# Mutating an antibody Fv against a NUDIX domain protein

The target was a NUDIX domain-containing protein from Hyphomicrobiales: MSSPSPRPRLGVSVVIRRDEMVLLVQRGKPPYLGLWAFPGGGVEYGEALAVAAAREVREETGLTVDIGAVIDHAEILPGHESAGVGGHYVLVVFAARPTGGDLAAGDDAADARWFSAADLRSLEMTRDTNRILADLGMR

The starting binder was an antibody Fv: VH: QVQLVESGGGVVQPGGSLRLSCAASGFTFSKYSMHWVRQVPGKGLEWVAIILDDGDDTYYADSVQGRFTISRDNSKKTLFLRMNSLRAEDTAVYYCAKHDYKLLGADYWGQGTLVTVSS VL: DIQMTQSPSTLSASVGDRVTITCRASQGVGTVLAWYQQKPGKAPKLLIYKASNLHSGVPSRFSGSGSGTEFTLTITSLQPEDFATYYCQQLLEGFTFGQGTKVEIK

Folding the sequences together gives this model.
């Protein structure tokens, strides 16, 4: 059997808000290494989207959340990364509310923090994170 | 104790091919992205490629795109670099290096293996 | 690709001197910048990560500062083992290194 052609990978991102702040993580690996983005990650085979969203938030931030509605999507296409050929991802974006846990960056994230709208003005973030925050009125 | 040991370097003619290996120990190899970085003797460092922890995503410097392939075998804790269509300017010491997600940097390096491309 | 330019290319200094090396990025990299030390015939060693944080085991005489496009590595009291070549690397886009700064005995 030959290797299959590459296919888009499904992921989730989670917009977590509290006290007019939003939770972002600093990416520890490509794509967008070092940029700030919503917590999230890949959906595992057989895993419901909302289950993946809650799992990734716990893994990347230590927080537990109530997953709400899907509020957006994002597409990351190959060739948008400067370091050569990147992957292809489709992300489903959820709103969520924090319910517990203590904030700590997970093993695969460089940092995790709450940001106010003022904090976001100078922050190096992914294009889709910036767009979604603008749509939410936080930029 | 993290160890990275490169092998497979040697002399090859222009247009030829070579495969480098990097044996890893002292850390959970499958959890970390890995780099290849090269250095022309007497010159500076040049990043070559990165492969993510699960092997699904790879990124290359423009100078090697389409000619080099980075790969990994997580069960054997081994990183590879297949180099095709080699050119004189590919002559260098090749290092493998571990990427640390928290530090955003290459925290451990091998000692390197020399590749010489000459007629 | 983001280009990284180090200055000076070569620096002569004596033991005990304060040494400053600068690194300039062609576009902003936030604080996603590392500094490495390399001695002849050896692999590089990570000194500073995220612009200003000392890697484990690095002496406190080393320090890093800067953000955006300008970064500085400082050695406050040069020791014999510090004669080496130093490289900056941005990791935000393309993982590019500076060309290196060789610190030599005066």
């Amino acid at each position: 059997m030959s290797s299959p052609s590459p296919r888009p990978r499904l992921g989730v991102s989670v917009v977590i808000r509290r006290d007019e702040m939003v939770l972002l993580v600093q990416r520890g690996k490509p794509p967008y290494l070092g940029l700030w983005a919503f917590p999230g990650g890949g959906v595992e085979y057989g895993e419901a989207l909302a289950v993946a969203a809650a799992r990734e938030v716990r893994e990347e931030t230590g927080l537990t959340v109530d997953i709400g509605a899907v509020i957006d999507h994002a597409e990351i296409l190959p060739g948008h990364e400067s370091a050569g050929v990147g992957g292809h991802y489709v992300l489903v974006v959820f709103a969520a509310r924090p319910t517990g846990g203590d904030l700590a960056a997970g093993d695969d994230a460089a940092d995790a923090r709450w940001f106010s709208a003022a904090d976001l003005r100078s922050l190096e973030m992914t294009r889709d994170t910036n767009r979604i925050l603008a749509d939410l009125g936080m930029r | 104790q993290v160890q990275l040991v490169e092998s497979g370097g040697g002399v090859v003619q222009p247009g030829g091919s070579l495969r480098l290996s990097c044996a890893a120990s002292g850390f959970t190899f499958s959890k970390y992205s890995m780099h290849w970085v090269r250095q022309v003797p007497g010159k500076g460092l040049e990043w070559v490629a990165i492969i993510l922890d699960d092997g699904d995503d790879t990124y290359y410097a423009d100078s090697v795109q389409g000619r080099f392939t980075i790969s990994r075998d997580n069960s054997k804790k081994t990183l590879f670099l297949r180099m095709n269509s080699l050119r004189a300017e590919d002559t260098a010491v090749y290092y493998c290096a571990k990427h640390d997600y928290k530090l955003l940097g290459a925290d451990y390096w091998g000692q390197g293996t020399l590749v010489t491309v000459s007629s | 690709d983001i280009q990284m330019t180090q200055s000076p290319s070569t620096l002569s200094a004596s033991v005990g001197d304060r040494v400053t090396i600068t690194c300039r990025a062609s576009q902003g990299v936030g604080t996603v910048l590392a500094w490495y030390q390399q001695k002849p015939g050896k692999a590089p060693k990570l000194l500073i990560y995220k612009a200003s944080n000392l890697h484990s085991g690095v002496p406190s005489r080393f320090s890093g500062s800067g953000s955006g496009t300008e970064f500085t590595l400082t050695i406050t009291s040069l020791q014999p083992e510090d004669f080496a070549t130093y490289y900056c690397q941005q990791l935000l886009e393309g993982f590019t290194f500076g060309q290196g700064t060789k610190v030599e005995i005066k």

The site centred on the target's Gly28–Leu35 stretch, flanked by Arg9, Ser82–Tyr89 and Ala105–Ala110. Binder residues carry H: (heavy chain) or L: (light chain), target residues have no prefix, and numbering is sequential along each chain. All structures and binding changes here were computed, not measured. Each mutant was compared with the parent sequence, meaning the best design up to that point.

## L:E93R

L:Glu93, in CDR-L3, lay against Ser82 and hydrogen-bonded to it. Predicted binding was improved by arginine, and the mutant became the parent sequence. L:Arg93 left Ser82 for a salt bridge with Glu124, suggesting that a long, positive side chain suited this acidic neighbour.

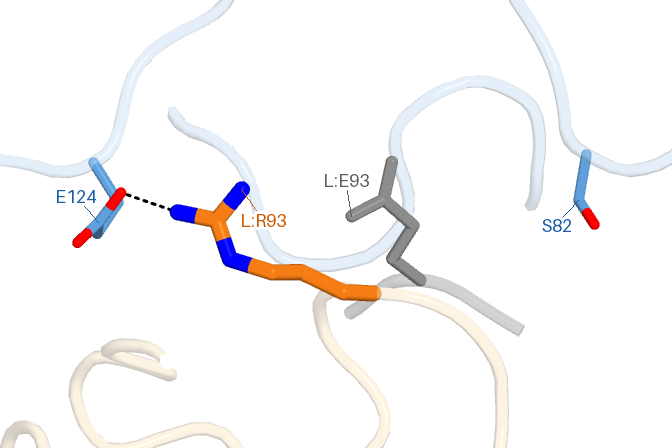
L:E93R with Ser82 and Glu124, showing the old side chain in gray, the new one in orange and target residues in blue. Only one of the repeated predictions is pictured each time, with dashes for its possible hydrogen bonds; the description keeps to bonds found in a majority of the models.

## H:S33Y

H:Ser33, in CDR-H1, only grazed Lys29. With tyrosine, predicted affinity fell sharply. The ring packed against Lys29, but the H:Asp53–Lys29 salt bridge and the hydrogen bond from H:His99 to the Gly28 backbone disappeared. In this setting, the added bulk may have displaced its neighbours.

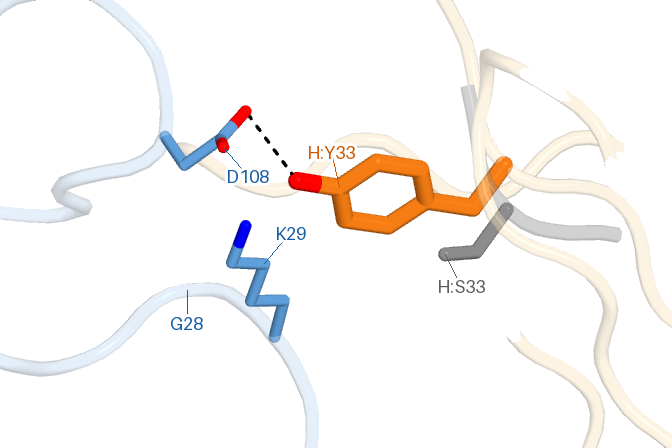
H:S33Y with Gly28, Lys29 and Asp108.

## H:L52M, H:H99I, H:L104F and L:G30E

H:Leu52 rested on Lys29 and Pro30, H:His99 bonded to the Gly28 backbone, and H:Leu104 touched Gln26, Gly28, Leu33 and Ala110. L:Gly30 brushed Glu124. The mutant underperformed badly in silico. No reliable binding pose emerged, so contacts could not explain the result, although isoleucine cannot make histidine's side-chain hydrogen bond.

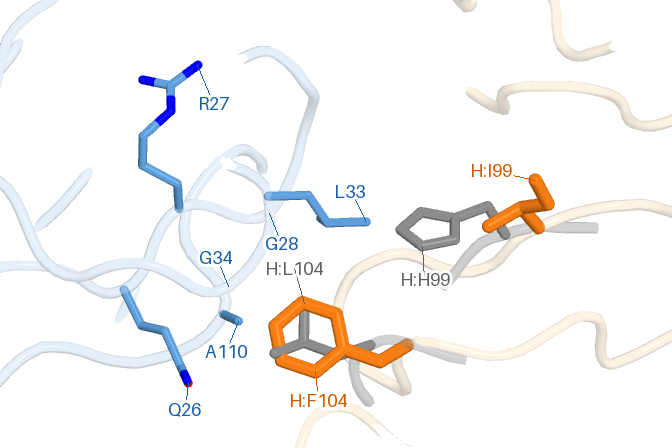
H:L104F and H:H99I with Gln26, Gly28, Leu33 and Ala110.

## H:L52D, H:D56E and H:Y101S

In CDR-H2, H:Leu52 contacted Lys29 and Pro30, while H:Asp56 scarcely reached Arg9. In CDR-H3, H:Tyr101 covered Gly28, Lys29 and Asp108. Predicted affinity rose, and all three mutations were carried forward.

H:Asp52 kept the Pro30 contact, H:Glu56 packed against Arg9, and H:Ser101 hydrogen-bonded to the Gly28 backbone. H:Asp54 took over the Arg9 salt bridge from H:Asp57, and CDR-H2 gained bonds to the Val85 and Gly87 backbone. A more acidic loop plausibly suited Arg9, but no mutation was tested alone.

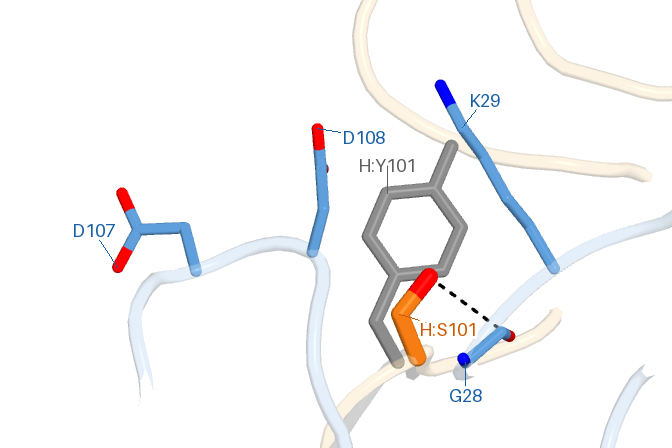
H:Y101S with Gly28, Lys29, Asp107 and Asp108.

## H:S33Y, H:T58K and L:L92I

H:Ser33 lightly touched Lys29 and Pro30, H:Thr58 shared a backbone hydrogen bond with Val85, and L:Leu92 contacted Gly34, Leu35 and Glu124. The combination was expected to hurt binding. H:Tyr33 packed against Lys29 and Pro30, and L:Ile92 kept leucine's partners, but H:Lys58 lost the backbone bond, as did H:Asp57 with Gly87. These losses may have outweighed new salt bridges from H:Asp52 and H:Asp57 to Arg9.

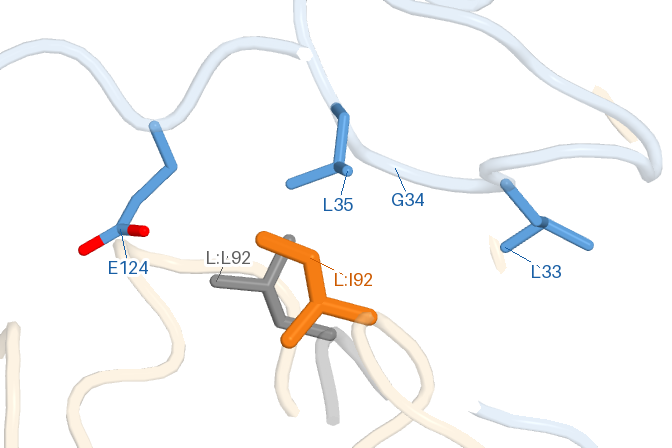
L:L92I with Gly34, Leu35 and Glu124.

## H:L104M

H:Leu104, in CDR-H3, sat among Gln26, Gly28, Leu33 and Ala110. Predicted binding was essentially unchanged with methionine, and the parent sequence stayed. H:Met104 reached the same residues except Gly28, so either flexible hydrophobic side chain seemed to fit.

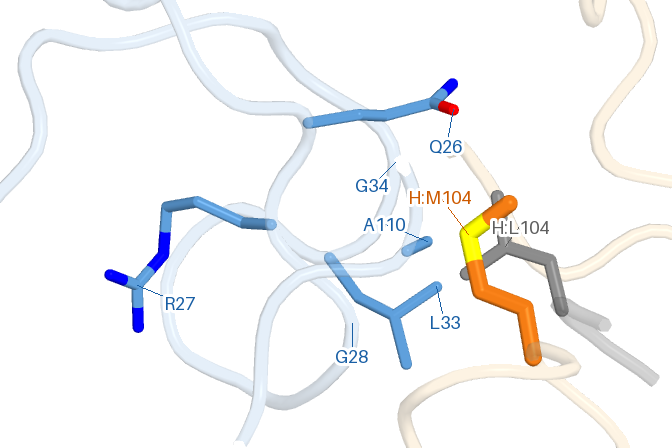
H:L104M with Gln26, Gly28, Leu33 and Ala110.

## H:D53S, H:D54E, H:L104I and L:F95W

H:Asp53 formed a salt bridge with Lys29, though close to the like-charged Asp108, and H:Asp54 paired with Arg9. H:Leu104 and L:Phe95 both touched Leu33. Predicted binding was reduced. Neither H:Ser53 nor H:Glu54 kept its salt bridge, and H:Ile104 lost Gly28 and Leu33. L:Trp95 held Leu33 and added Ala83, apparently too little to compensate.

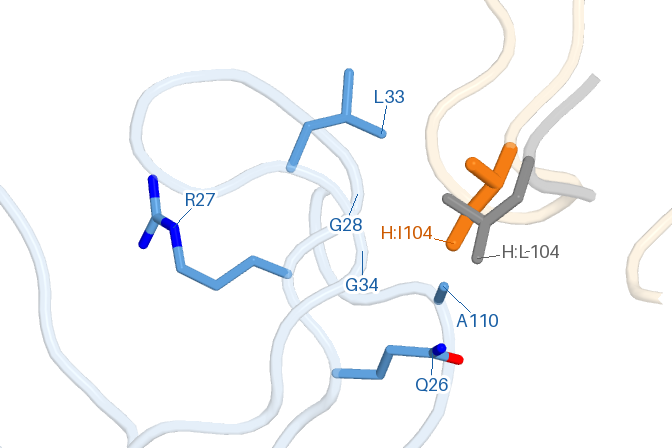
H:L104I with Gln26, Gly28, Leu33 and Ala110.

## H:S33Y, H:T58K, H:L103K and H:L104M

H:Ser33 again skimmed Lys29 and Pro30, and H:Thr58 bonded to the Val85 backbone. H:Leu103 had no stable target contact, while H:Leu104 lay between Gln26, Gly28, Leu33 and Ala110. This mutant outperformed the parent sequence in silico and replaced it.

H:Tyr33 packed against Lys29 and Pro30 and now also hydrogen-bonded to the Pro30 backbone. H:Lys58 made a backbone bond with Gly86, H:Met104 kept leucine's contacts, and H:Lys103 found no steady partner. H:Asp52 and H:Asp57 gained salt bridges to Arg9, while H:Asp53 lost its bridge to Lys29. The earlier mutants with H:Tyr33 had lacked the Pro30 and Gly86 bonds, so the value of these substitutions probably depended on their surroundings.

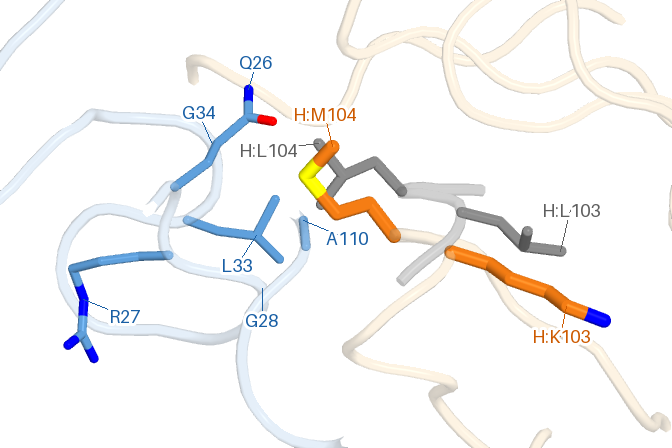
H:L104M and H:L103K with Gln26, Gly28, Leu33 and Ala110.

## L:F95Y

L:Phe95, in CDR-L3, leaned on Leu33. Tyrosine left predicted affinity about level and was not retained. The ring exchanged Leu33 for Ala83, apparently an even trade of nonpolar contacts.

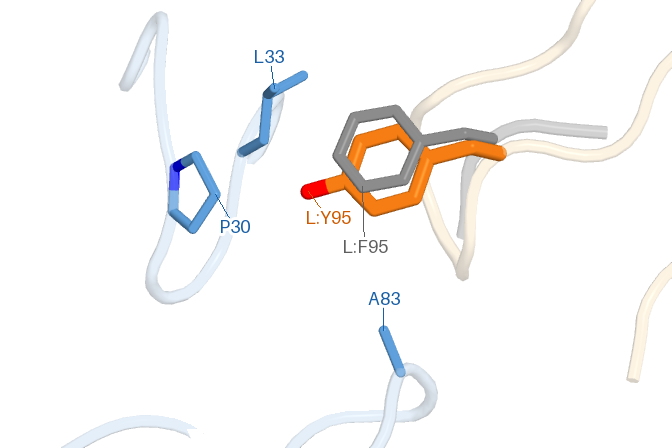
L:F95Y with Pro30, Leu33 and Ala83.

## H:Y33D, H:M104L, H:A106I and L:R93Y

H:Tyr33 held Lys29 and Pro30, H:Met104 filled the patch by Leu33 and Ala110, and L:Arg93 paired with Glu124. H:Ala106 made no lasting contact. Predicted affinity fell.

H:Asp33 gained a salt bridge to Lys29 but lost Pro30, and L:Tyr93 touched Leu35 while offering Glu124 only a neutral hydrogen bond. H:Leu104 swapped Gln26 for Gly34, and H:Ile106 stayed clear of the target. The loss of backbone bonds to Gly84 and Gly86 may also have contributed.

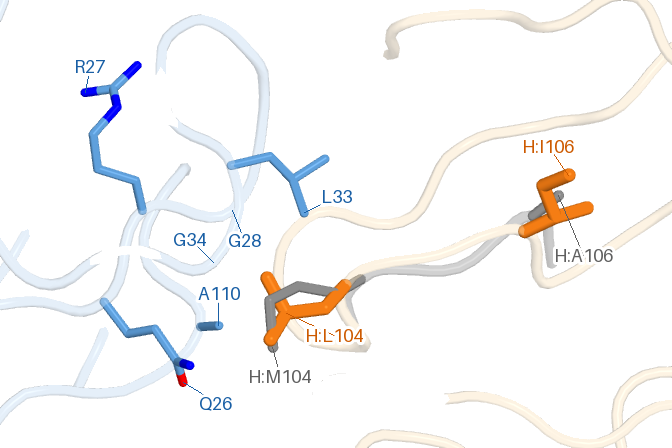
H:M104L and H:A106I with Gln26, Leu33, Gly34 and Ala110.

## H:D57Y, H:S101I and H:K102L

H:Asp57 formed a salt bridge with Arg9 and a hydrogen bond with Tyr89. H:Ser101 touched Gly28, Lys29 and Asp108, and H:Lys102 bonded to the backbone of Ala105, Gly106 and Asp107. These mutations were expected to hurt considerably.

H:Ile101 kept serine's partners, but H:Tyr57 merely rested against Arg9 and H:Leu102 against Ala110. H:Asp52 also lost its Arg9 bridge. Nonpolar contact probably could not replace these charged and polar links.

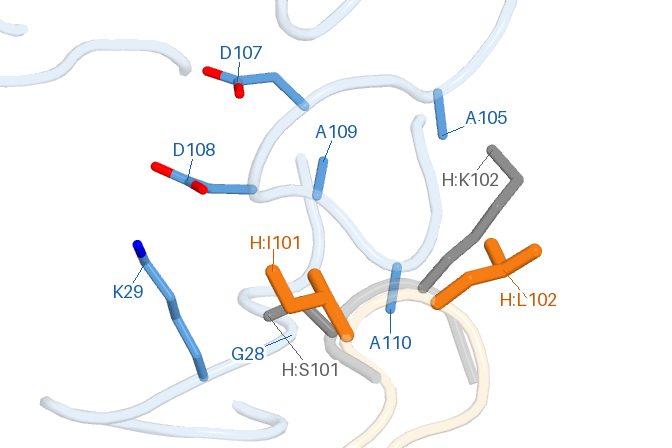
H:S101I and H:K102L with Gly28, Lys29, Ala105, Asp107 and Ala110.

## H:Y33I, H:Y59I, L:V32I and L:L92Y

H:Tyr33 and H:Tyr59 both touched Pro30, with the former also on Lys29 and the latter on Ala83 and Gly86. L:Val32 and L:Leu92 met Gly34, and L:Leu92 reached Leu35 too. Predicted binding was greatly reduced.

H:Ile33 kept only Lys29, H:Ile59 touched Pro30 and Gly84, and the backbone bonds to Gly84 and Gly86 vanished. L:Ile32 stayed on Gly34, while L:Tyr92 gave it up and hydrogen-bonded to Glu124. Losing the rings around Pro30 was a plausible cause, since proline packs well against aromatics.

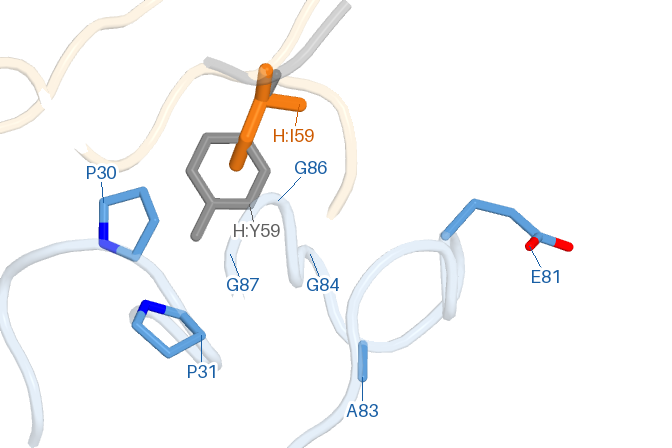
H:Y59I with Pro30, Ala83, Gly84 and Gly86.

## H:S101R, L:R93K and L:G94K

H:Ser101 lay against Gly28, Lys29 and Asp108, L:Arg93 bridged to Glu124, and L:Gly94 just reached Ser82. Predicted affinity fell steeply. H:Arg101 paired with Asp108 but came close to the positive Lys29. L:Lys93 abandoned Glu124 for Gly84, which L:Lys94 only brushed, and H:Tyr60 lost its backbone bond to Gly84. Positive charge seemed useful only when well placed.

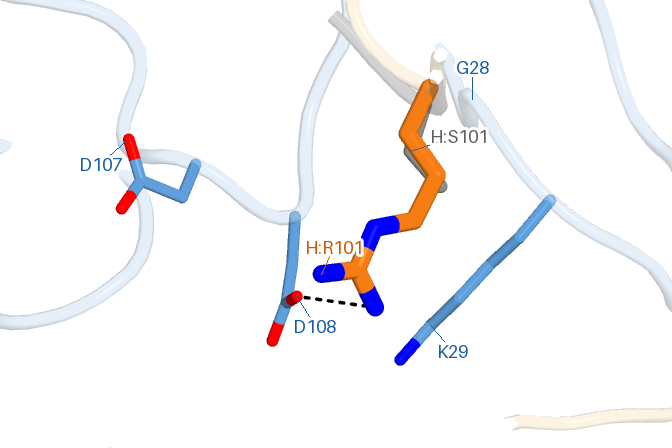
H:S101R with Gly28, Lys29, Asp107 and Asp108.

## H:Y33M, H:H99N and L:V32H

H:Tyr33 engaged Lys29 and Pro30, H:His99 bonded to the Gly28 backbone, and L:Val32 sat on Gly34. The mutant underperformed the parent sequence by a wide margin in silico. Its pose was too uncertain for contacts to give a reason. The other mutant without a reliable pose had also replaced H:His99, which hinted at that residue's importance without proving it.

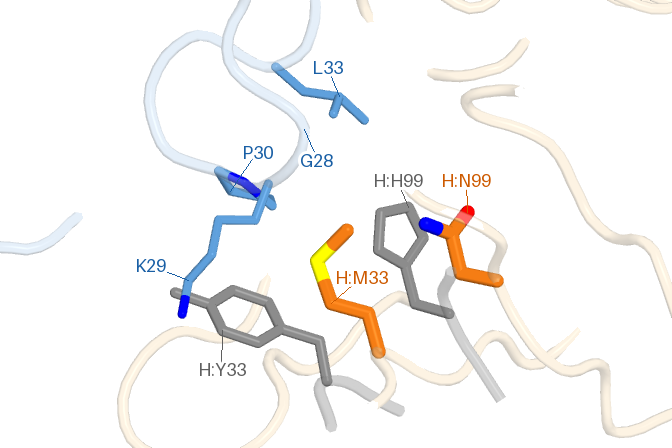
H:Y33M and H:H99N with Gly28, Lys29, Pro30 and Leu33.

## The final design

The best design combined H:S33Y, H:L52D, H:D56E, H:T58K, H:Y101S, H:L103K, H:L104M and L:E93R. Its interface was modelled with confidence, and its predicted binding was much improved over the start.

Its sequence was: VH: QVQLVESGGGVVQPGGSLRLSCAASGFTFSKYYMHWVRQVPGKGLEWVAIIDDDGEDKYYADSVQGRFTISRDNSKKTLFLRMNSLRAEDTAVYYCAKHDSKKMGADYWGQGTLVTVSS VL: DIQMTQSPSTLSASVGDRVTITCRASQGVGTVLAWYQQKPGKAPKLLIYKASNLHSGVPSRFSGSGSGTEFTLTITSLQPEDFATYYCQQLLRGFTFGQGTKVEIK

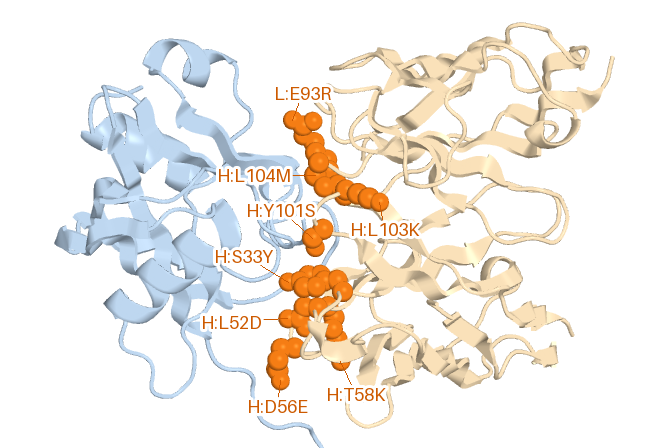
The whole final complex, with the target in pale blue, the binder in pale orange and side chains that differ from the start as orange spheres.

## What this target wants from a binder

The predictions favored matching charges at the edges of the site: aspartates at H:52, H:54 and H:57 around Arg9, and arginine at L:93 facing Glu124. Only the arginine's benefit was shown by a single mutation. At the centre, they favored tyrosines at H:33 and H:59 against Pro30, though H:Tyr33 paid off only alongside other changes. Leucine or methionine suited H:104, and phenylalanine or tyrosine suited L:95.

Exposed target backbone appeared to want polar partners: H:His99 for Gly28, H:Lys102 for Ala105–Asp107, and the main chain of H:58 and H:60 for Gly86 and Gly84. A small serine fitted at H:101.

The predictions argued against replacing H:His99, exchanging H:Asp57 or H:Lys102 for greasy side chains, removing the rings around Pro30, and placing positive charge beside Lys29. Each of these warnings came from combined mutations, so the blame on any one position remained an inference.